# Nanobody replacements against a Ramlibacter surface antigen domain-containing protein

Target, the Ramlibacter surface antigen domain-containing protein: MQPLAWTLLAGLGVACPLAWSQGVRSAQDTPLAMFDDEDIRLMQGAIQQALDSGQRVEWRNDKTRSRGTATPSPAATENCRNLAVENRHKSKVGNMKYQFCKVDGTWKAVS

Starting nanobody (both chains numbered sequentially): DVQLVESGGGLVQPGGSLRLSCAASESKISLEMMAWYRQGPGEQRELVAVIIFGDLTQYADSVKGRFTISRDNAKNMVYLLMSNLRPEDTAVYYCNRSVRSPWGQGTQVTVSS

Structure prediction before any mutation:
Amino acid sequence: MQPLAWTLLAGLGVACPLAWSQGVRSAQDTPLAMFDDEDIRLMQGAIQQALDSGQRVEWRNDKTRSRGTATPSPAATENCRNLAVENRHKSKVGNMKYQFCKVDGTWKAVS
Amino acid sequence: DVQLVESGGGLVQPGGSLRLSCAASESKISLEMMAWYRQGPGEQRELVAVIIFGDLTQYADSVKGRFTISRDNAKNMVYLLMSNLRPEDTAVYYCNRSVRSPWGQGTQVTVSS
């Protein structure tokens, strides 16, 4: 959404078309924040497939240079699985760990 | 095209709470990901909270433990429950599917003593 800066060499505080130089790194700097609609669809499909199968699933979108993996592992509670999610967008990498449990036939994140 | 309308903002004192709402114009939110963003005065828009498949959530570090994103698919609603608000939470808040989707008008949250 935000236009790319052409040049910031005019010094701080100079009123240019991109006067605000705050990056997207302010509160959260993760690949997920940079994913387009197709990246999100692929990631969510991989998560569901990994939870259903109990096996690692990879996905990739060459258009955005995004990719990731969903790696399930056994949880202590029956009907639950732990899930390690790695997401990548260009050079950025994010790692998250979650637990999902099957509730009424659907996987729900519990942590 | 899904139109998203934010509401629930207002003036609140530090330590207070607000619940923001995001209504989809369609009868069904077809997206599996919904997120809240905010833009403070003179700042770039930043991701605050996201909810995806299986109601998996993620939060910006600055709001963890204070904000909760949730959704009600039957009502086509997404919520952001904000508690223990601080002056630095002052911003226009937006819900959206992704940064590449059109933005709504947002809802102003002002936290001041």
């Amino acid at each position: 959404m935000q236009p790319l800066a052409w040049t910031l060499l005019a010094g701080l505080g100079v009123a240019c078309p991109l006067a605000w130089s705050q990056g997207v790194r302010s509160a959260q700097d993760t690949p997920l924040a940079m994913f387009d609609d197709e990246d999100i669809r692929l990631m969510q499909g991989a998560i569901q497939q990994a939870l259903d199968s109990g096996q690692r699933v990879e996905w990739r979108n060459d258009k955005t240079r995004s990719r990731g993996t969903a790696t399930p592992s056994p949880a202590a509670t029956e009907n639950c699985r732990n899930l390690a999610v790695e997401n990548r967008h260009k050079s950025k990498v994010g790692n998250m760990k979650y637990q999902f449990c099957k509730v009424d036939g659907t996987w729900k994140a519990v942590s | 095209d899904v139109q998203l309308v934010e509401s629930g903002g207002g003036l609140v004192q530090p330590g207070g709470s607000l619940r923001l709402s995001c209504a989809a114009s369609e009868s069904k939110i077809s997206l599996e990901m919904m997120a809240w963003y905010r833009q403070g005065p003179g700042e770039q828009r930043e991701l605050v909270a996201v909810i995806i498949f299986g109601d998996l959530t993620q939060y910006a570090d600055s709001v963890k433990g204070r904000f909760t994103i949730s959704r009600d698919n039957a009502k086509n609603m997404v919520y952001l429950l904000m508690s223990n608000l601080r002056p630095e939470d002052t911003a226009v808040y937006y819900c959206n599917r992704s940064v590449r989707s059109p933005w709504g008008q947002g809802t102003q949250v002002t936290v001041s003593s």

All structures and effects described here were predicted by computation, and none was measured.

1. With L56Y applied to the binder, predicted binding went down relative to the starting design, which remained the template (the best design so far). In CDR2, L56 had rested against target Y98, F100 and A109. The tyrosine kept Y98 but traded the other two for M96, and the pose shifted, suggesting that the rigid ring fitted this spot poorly.

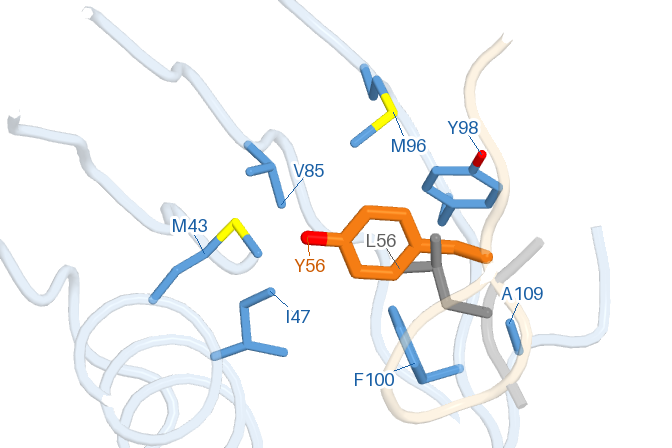
L56Y near target M96, Y98, F100 and A109, with the old side chain gray, the new one orange and target residues blue. The close-ups each come from a single predicted structure, whose polar contacts are dashed; some don't hold up in repeat predictions, and the text doesn't count them.

2. In terms of predicted binding, F53L+G54V+L56D+Y59H made the binder far inferior to the template. This CDR2 mutant could not be placed reliably. It gave up the F53 ring, which had lain against target Q44, I47, Q48, F100 and W107, and put a charge at the hydrophobic position 56. Either could have been costly.

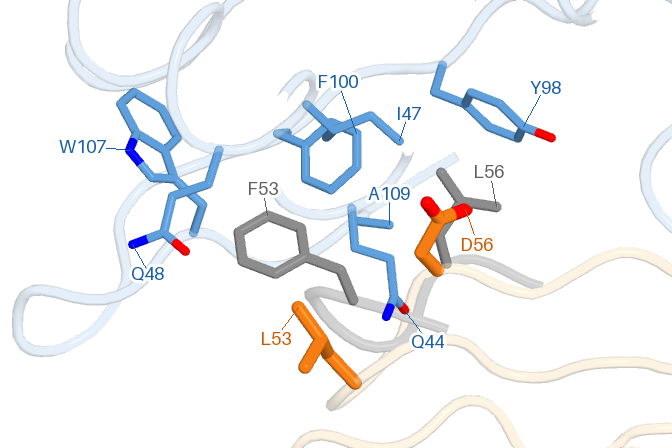
F53L and L56D laid onto the template's pose, near target I47, Y98, F100 and W107.

3. Introducing I52S+L56V+Y59D into CDR2 lowered the predicted affinity and left the pose uncertain. Binder I52 had only grazed target M43, Q44 and I47, and Y59 had no consistent partner. Shrinking both 52 and 56 may have removed too much nonpolar surface.

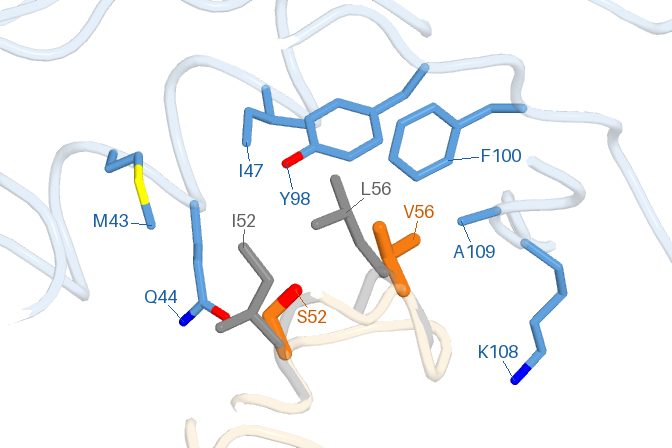
I52S and L56V laid onto the template's pose, near target M43, I47, Y98 and F100.

4. Given F53S+G54S+L56F+T57I, the mutant was expected to fall short of the template. No dependable pose emerged. These CDR2 replacements removed the F53 ring, put another ring at 56 and altered G54, whose backbone had hydrogen-bonded to target A109. Their effects could not be separated.

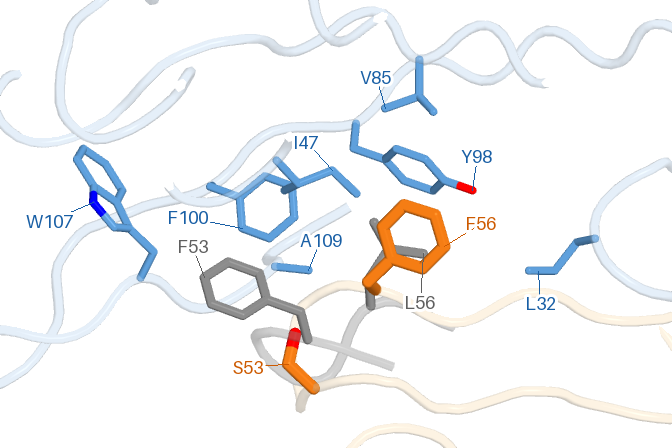
F53S and L56F laid onto the template's pose, near target I47, Y98, F100 and W107.

5. Within the binder, M33L+L56W+R100M decreased the predicted affinity, again without a settled pose. In the template, M33 of CDR1 had touched target I40, and R100 of CDR3 had touched target D36. The bulky tryptophan at 56 was one plausible cause, since tyrosine alone had been unfavorable there.

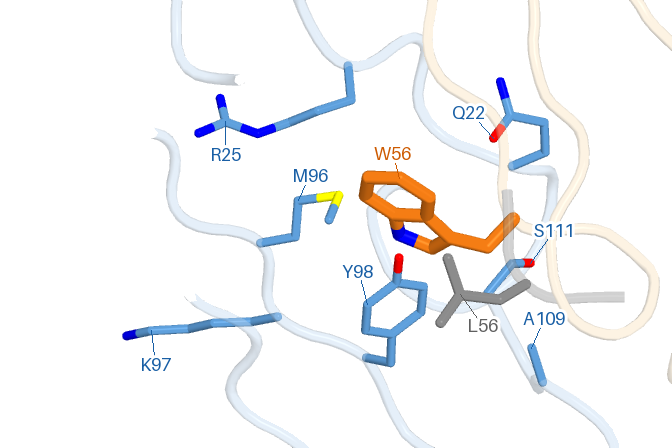
L56W near target M96, K97, Y98 and A109.

6. When I52F+L56M was modeled, the complex was stabilized, and this mutant became the template. Where I52 had made only marginal contact, F52 lay against target L32, M43 and M96, apparently filling a hydrophobic space in front of CDR2. The flexible M56 retained target Y98 and F100. Binder M33 and F53 also reached target L32 and L51, respectively, and the T57 backbone gained a hydrogen bond to target Y98. Neither replacement was tested alone.

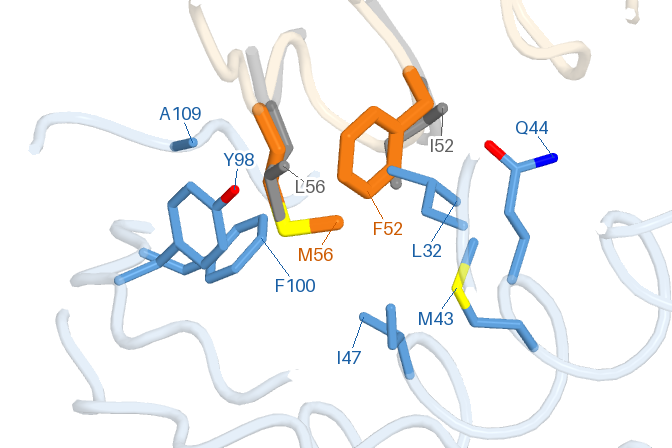
I52F and L56M near target L32, M43, Y98 and F100.

7. With S98V applied to CDR3, predicted binding went down sharply, and no reliable pose remained. The serine had only brushed target F35 and D37, so its contacts did not explain the size of the loss. A β-branched side chain may have disturbed the shape of the loop.

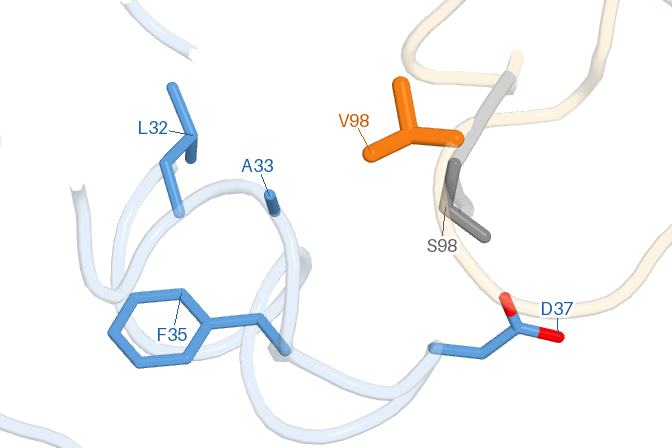
S98V near target A33, F35 and D37.

8. In terms of predicted binding, D55L+S98G made the binder far inferior to the template. The leucine could not reproduce the salt bridge between D55 in CDR2 and target K108, while glycine may have loosened CDR3. With the pose unresolved, either replacement could have been responsible.

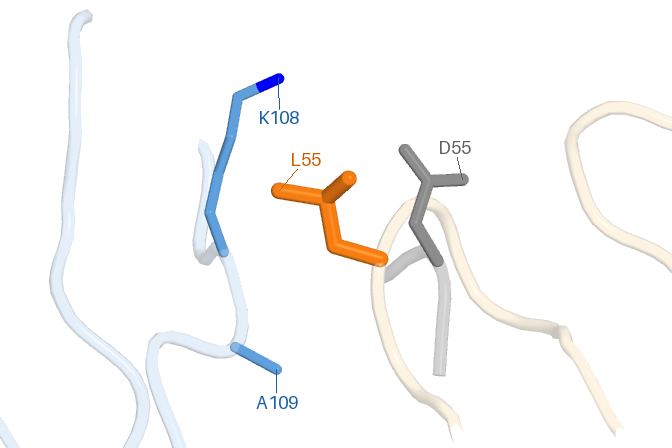
D55L near target K108 and A109.

9. Introducing G54Y+M56I+R100V lowered the predicted affinity. In CDR2, Y54 kept the backbone bond to target A109, hydrogen-bonded to Q48 and met F100 and W107, while I56 retained target Y98 and F100. However, V100 in CDR3 lost target D36 and the pose shifted. Binder M33 and F52 let go of target L32 and M96, and the F53 backbone lost its bond to target Q44. The additions apparently did not repay these losses.

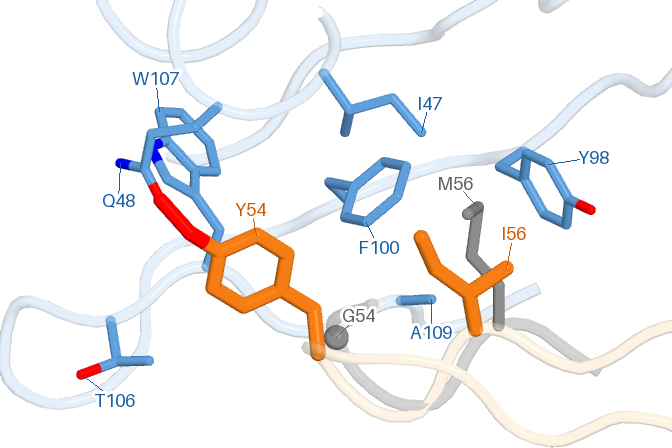
G54Y and M56I near target Q48, Y98, F100 and W107.

10. Given G54D+D55P+R100S, the mutant was expected to fall far short of the template, and its placement was uncertain. It removed the side chains that had met target K108 and D36. Exchanging glycine and introducing proline may also have distorted the CDR2 turn that bonded to target A109.

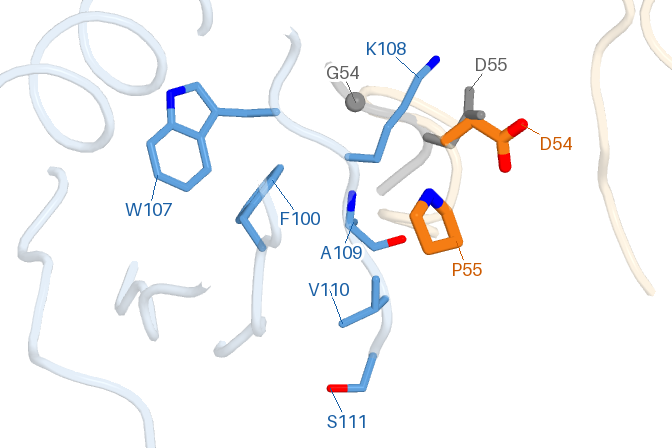
G54D and D55P laid onto the template's pose, near target W107, K108 and A109.

11. Within the binder, Q58W greatly increased the predicted affinity and was carried into the template. The CDR2 glutamine had touched only target M96, whereas tryptophan spanned T30, L32 and M96. Its broad ring probably buried nonpolar surface that glutamine could not cover. As the pose shifted, framework L47 reached target L32 and binder F52 exchanged target M96 for Q44, while binder M33 and F53 lost their contacts with L32 and L51.

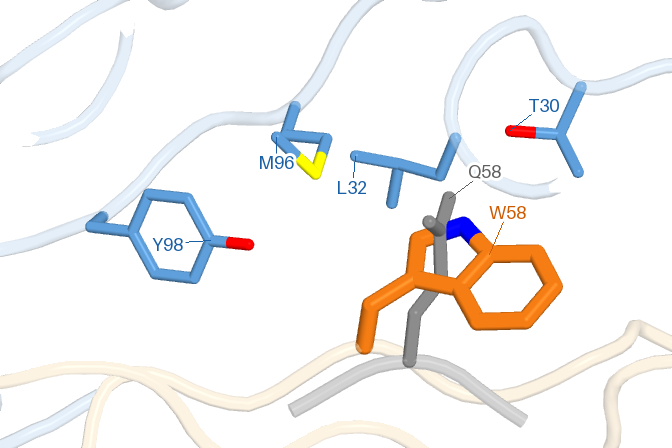
Q58W near target T30, L32, M96 and Y98.

12. When F52R+G54D was modeled, the complex was strongly destabilized and had no trustworthy pose. Binder F52 had sat against target L32, M43 and Q44, a largely nonpolar site that probably tolerated a charge badly. The aspartate in the CDR2 turn may have added to the damage.

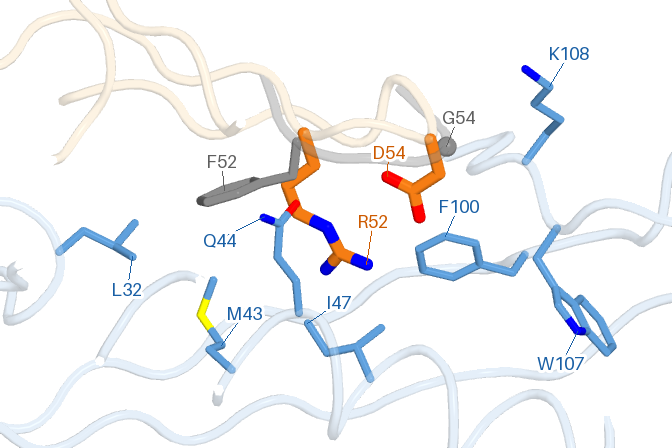
F52R and G54D laid onto the template's pose, near target L32, M43, Q44 and W107.

13. With E32G+M33K+F53R+R100D applied, predicted binding went up, giving a new template. In CDR1, K33 preserved the contact with target I40 and added hydrogen bonds to the backbone of L32, A33 and F35, as suits an amine facing carbonyl oxygens. G32 made no lasting contact, R53 kept only the backbone bond to target Q44, and D100 left target D36 to skim M34. The pose shifted, bringing framework Y37 and R45 to target A27, at the expense of contacts with target T30, F100 and A109. The lysine was a plausible contributor, but was not isolated.

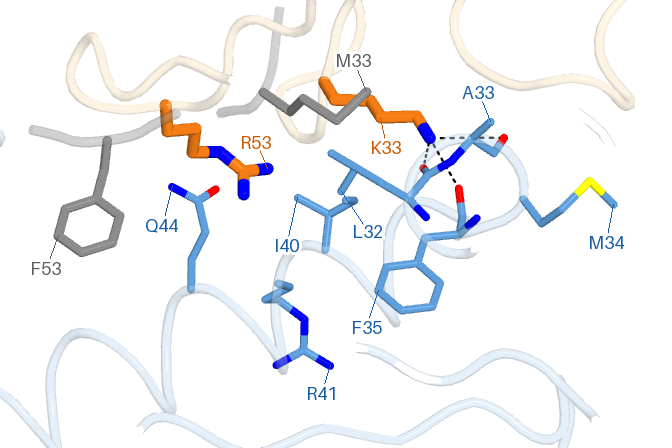
M33K and F53R near target L32, A33, F35, I40 and Q44.

14. In terms of predicted binding, R53N+S98R+V99A made the binder superior to the template, which it replaced. In CDR2, N53 added a side-chain hydrogen bond to target Q44 alongside the backbone one. In CDR3, R98 reached further than serine, bonding to the target M34 backbone and lying along F35 and D36. A99 retained target A27 and the backbone bond to A33 but gave up M34, which binder D100 now met more fully. The added polar contacts may together have explained the gain.

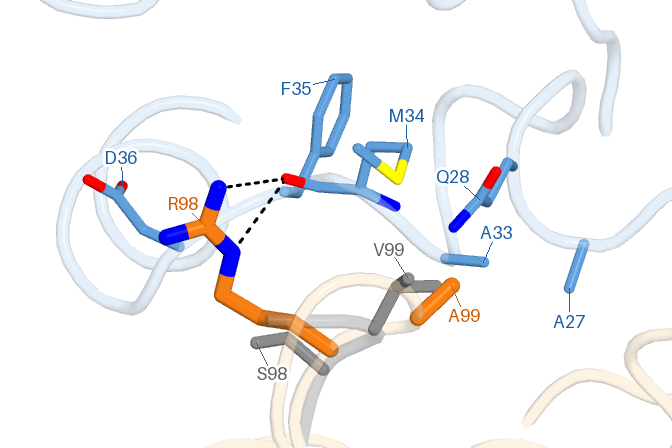
S98R and V99A near target A27, A33, M34, F35 and D36.

15. Introducing K33V+N53H+W58V+A99T greatly lowered the predicted affinity, and the binder adopted a different pose. V33 lost the lysine's hydrogen bonds, H53 kept only the backbone bond to target Q44, and V58 touched target Y98 instead of L32 and M96. T99 no longer held target A27 or A33. Anchors in all three CDRs had gone at once.

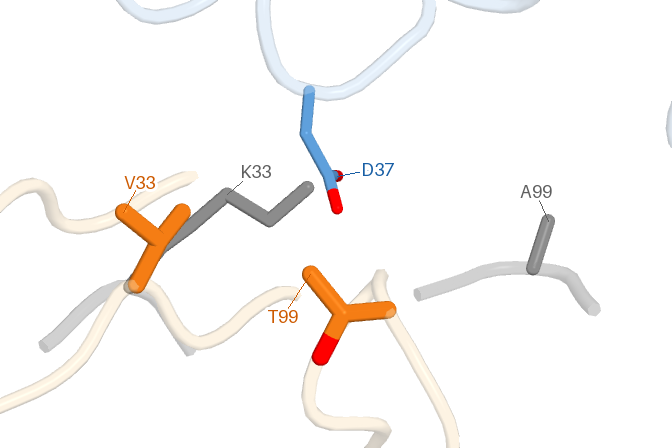
K33V and A99T near target D37, with the template laid onto the new pose.

16. Given K33I+F52N, the mutant was expected to fall far short of the template. I33 still touched target I40 but could not bond to the L32 and F35 backbone. N52 hydrogen-bonded to target Q44 but abandoned L32, I40 and M43, and binder N53 lost its bonds to Q44. A new salt bridge from binder R97 to target D37 did not compensate. Each site had apparently received the opposite polarity to the one it favored.

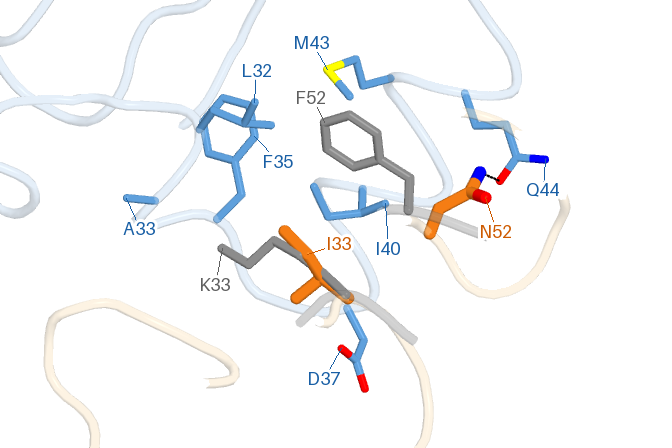
K33I and F52N near target L32, F35, I40, M43 and Q44.

17. Within the binder, K33N+N53S+D100N+S101G sharply decreased the predicted affinity. Although polar, N33 was probably too short to reach the target backbone, and it scarcely met I40. S53 kept a side-chain bond to target Q44 but lost the backbone one, N100 lost target M34, and position 101 stayed uninvolved. The shifted pose also drew framework Y37 away from target A27 and A33.

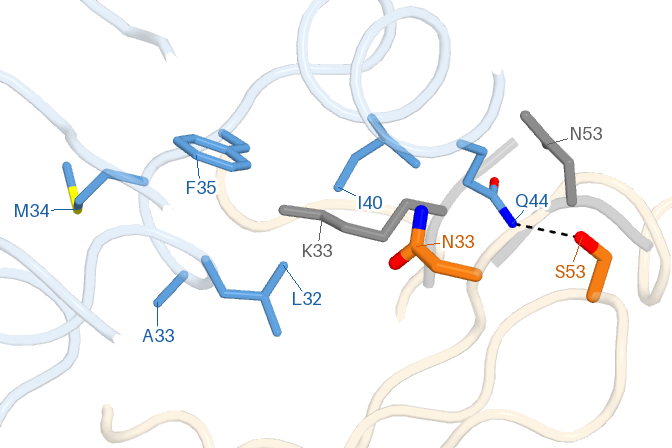
K33N and N53S near target L32, F35, I40 and Q44.

18. When K33L+W58I+D100Y was modeled, the complex was strongly destabilized. L33 offered only contact with target I40, I58 met target M96 and Y98 but not L32, and Y100 found no stable partner. The pose shifted and binder F52 also lost target L32, so weaker coverage of that leucine may have contributed.

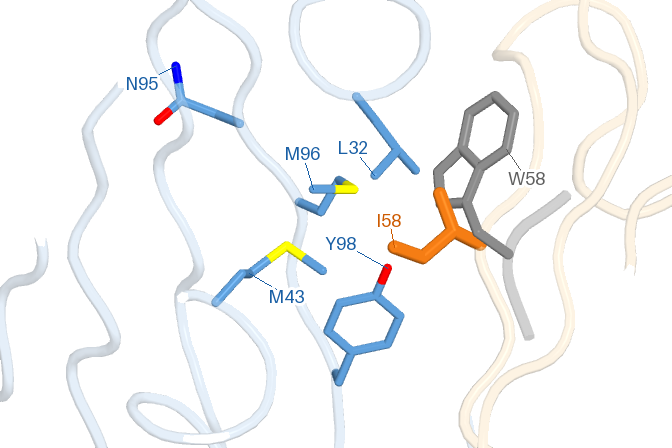
W58I near target L32, M96 and Y98.

The best design overall was mutant 14, which carried E32G+M33K+I52F+F53N+L56M+Q58W+S98R+V99A+R100D. It had a confidently modeled interface and was predicted to bind far better than the starting nanobody.

Final sequence: DVQLVESGGGLVQPGGSLRLSCAASESKISLGKMAWYRQGPGEQRELVAVIFNGDMTWYADSVKGRFTISRDNAKNMVYLLMSNLRPEDTAVYYCNRRADSPWGQGTQVTVSS

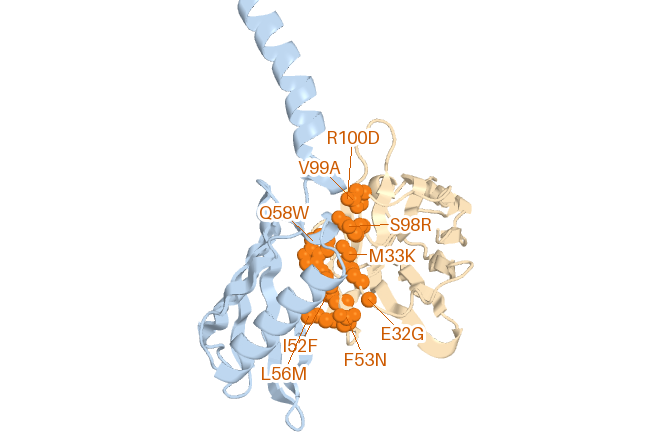
The final complex, with the target pale blue, the binder pale orange and side chains that differ from the start as orange spheres.

The predictions favored hydrophobic cover around target L32, supplied by binder L47, V50, F52 and W58. Aromatic rings suited 52, facing the I40–Q44 helix, and 58, facing strand residue M96. Q58W was the only gain traced to a single replacement. At binder 56, flexible methionine fitted against target I47, Y98 and F100.

Around that core, the models favored well-placed hydrogen bonds: a long lysine at binder 33 and an arginine at 98 for the target's L32–F35 backbone, and asparagine at 53 for target Q44. A small residue at binder 99 and framework Y37 and R45 held the target's A27 and A33 region.

The predictions argued against valine at binder 98 and rings at 56. Mutants with a polar residue at 52, a smaller one at 58, or any substitute for K33 or G54 also fared worse, although those replacements always came with others.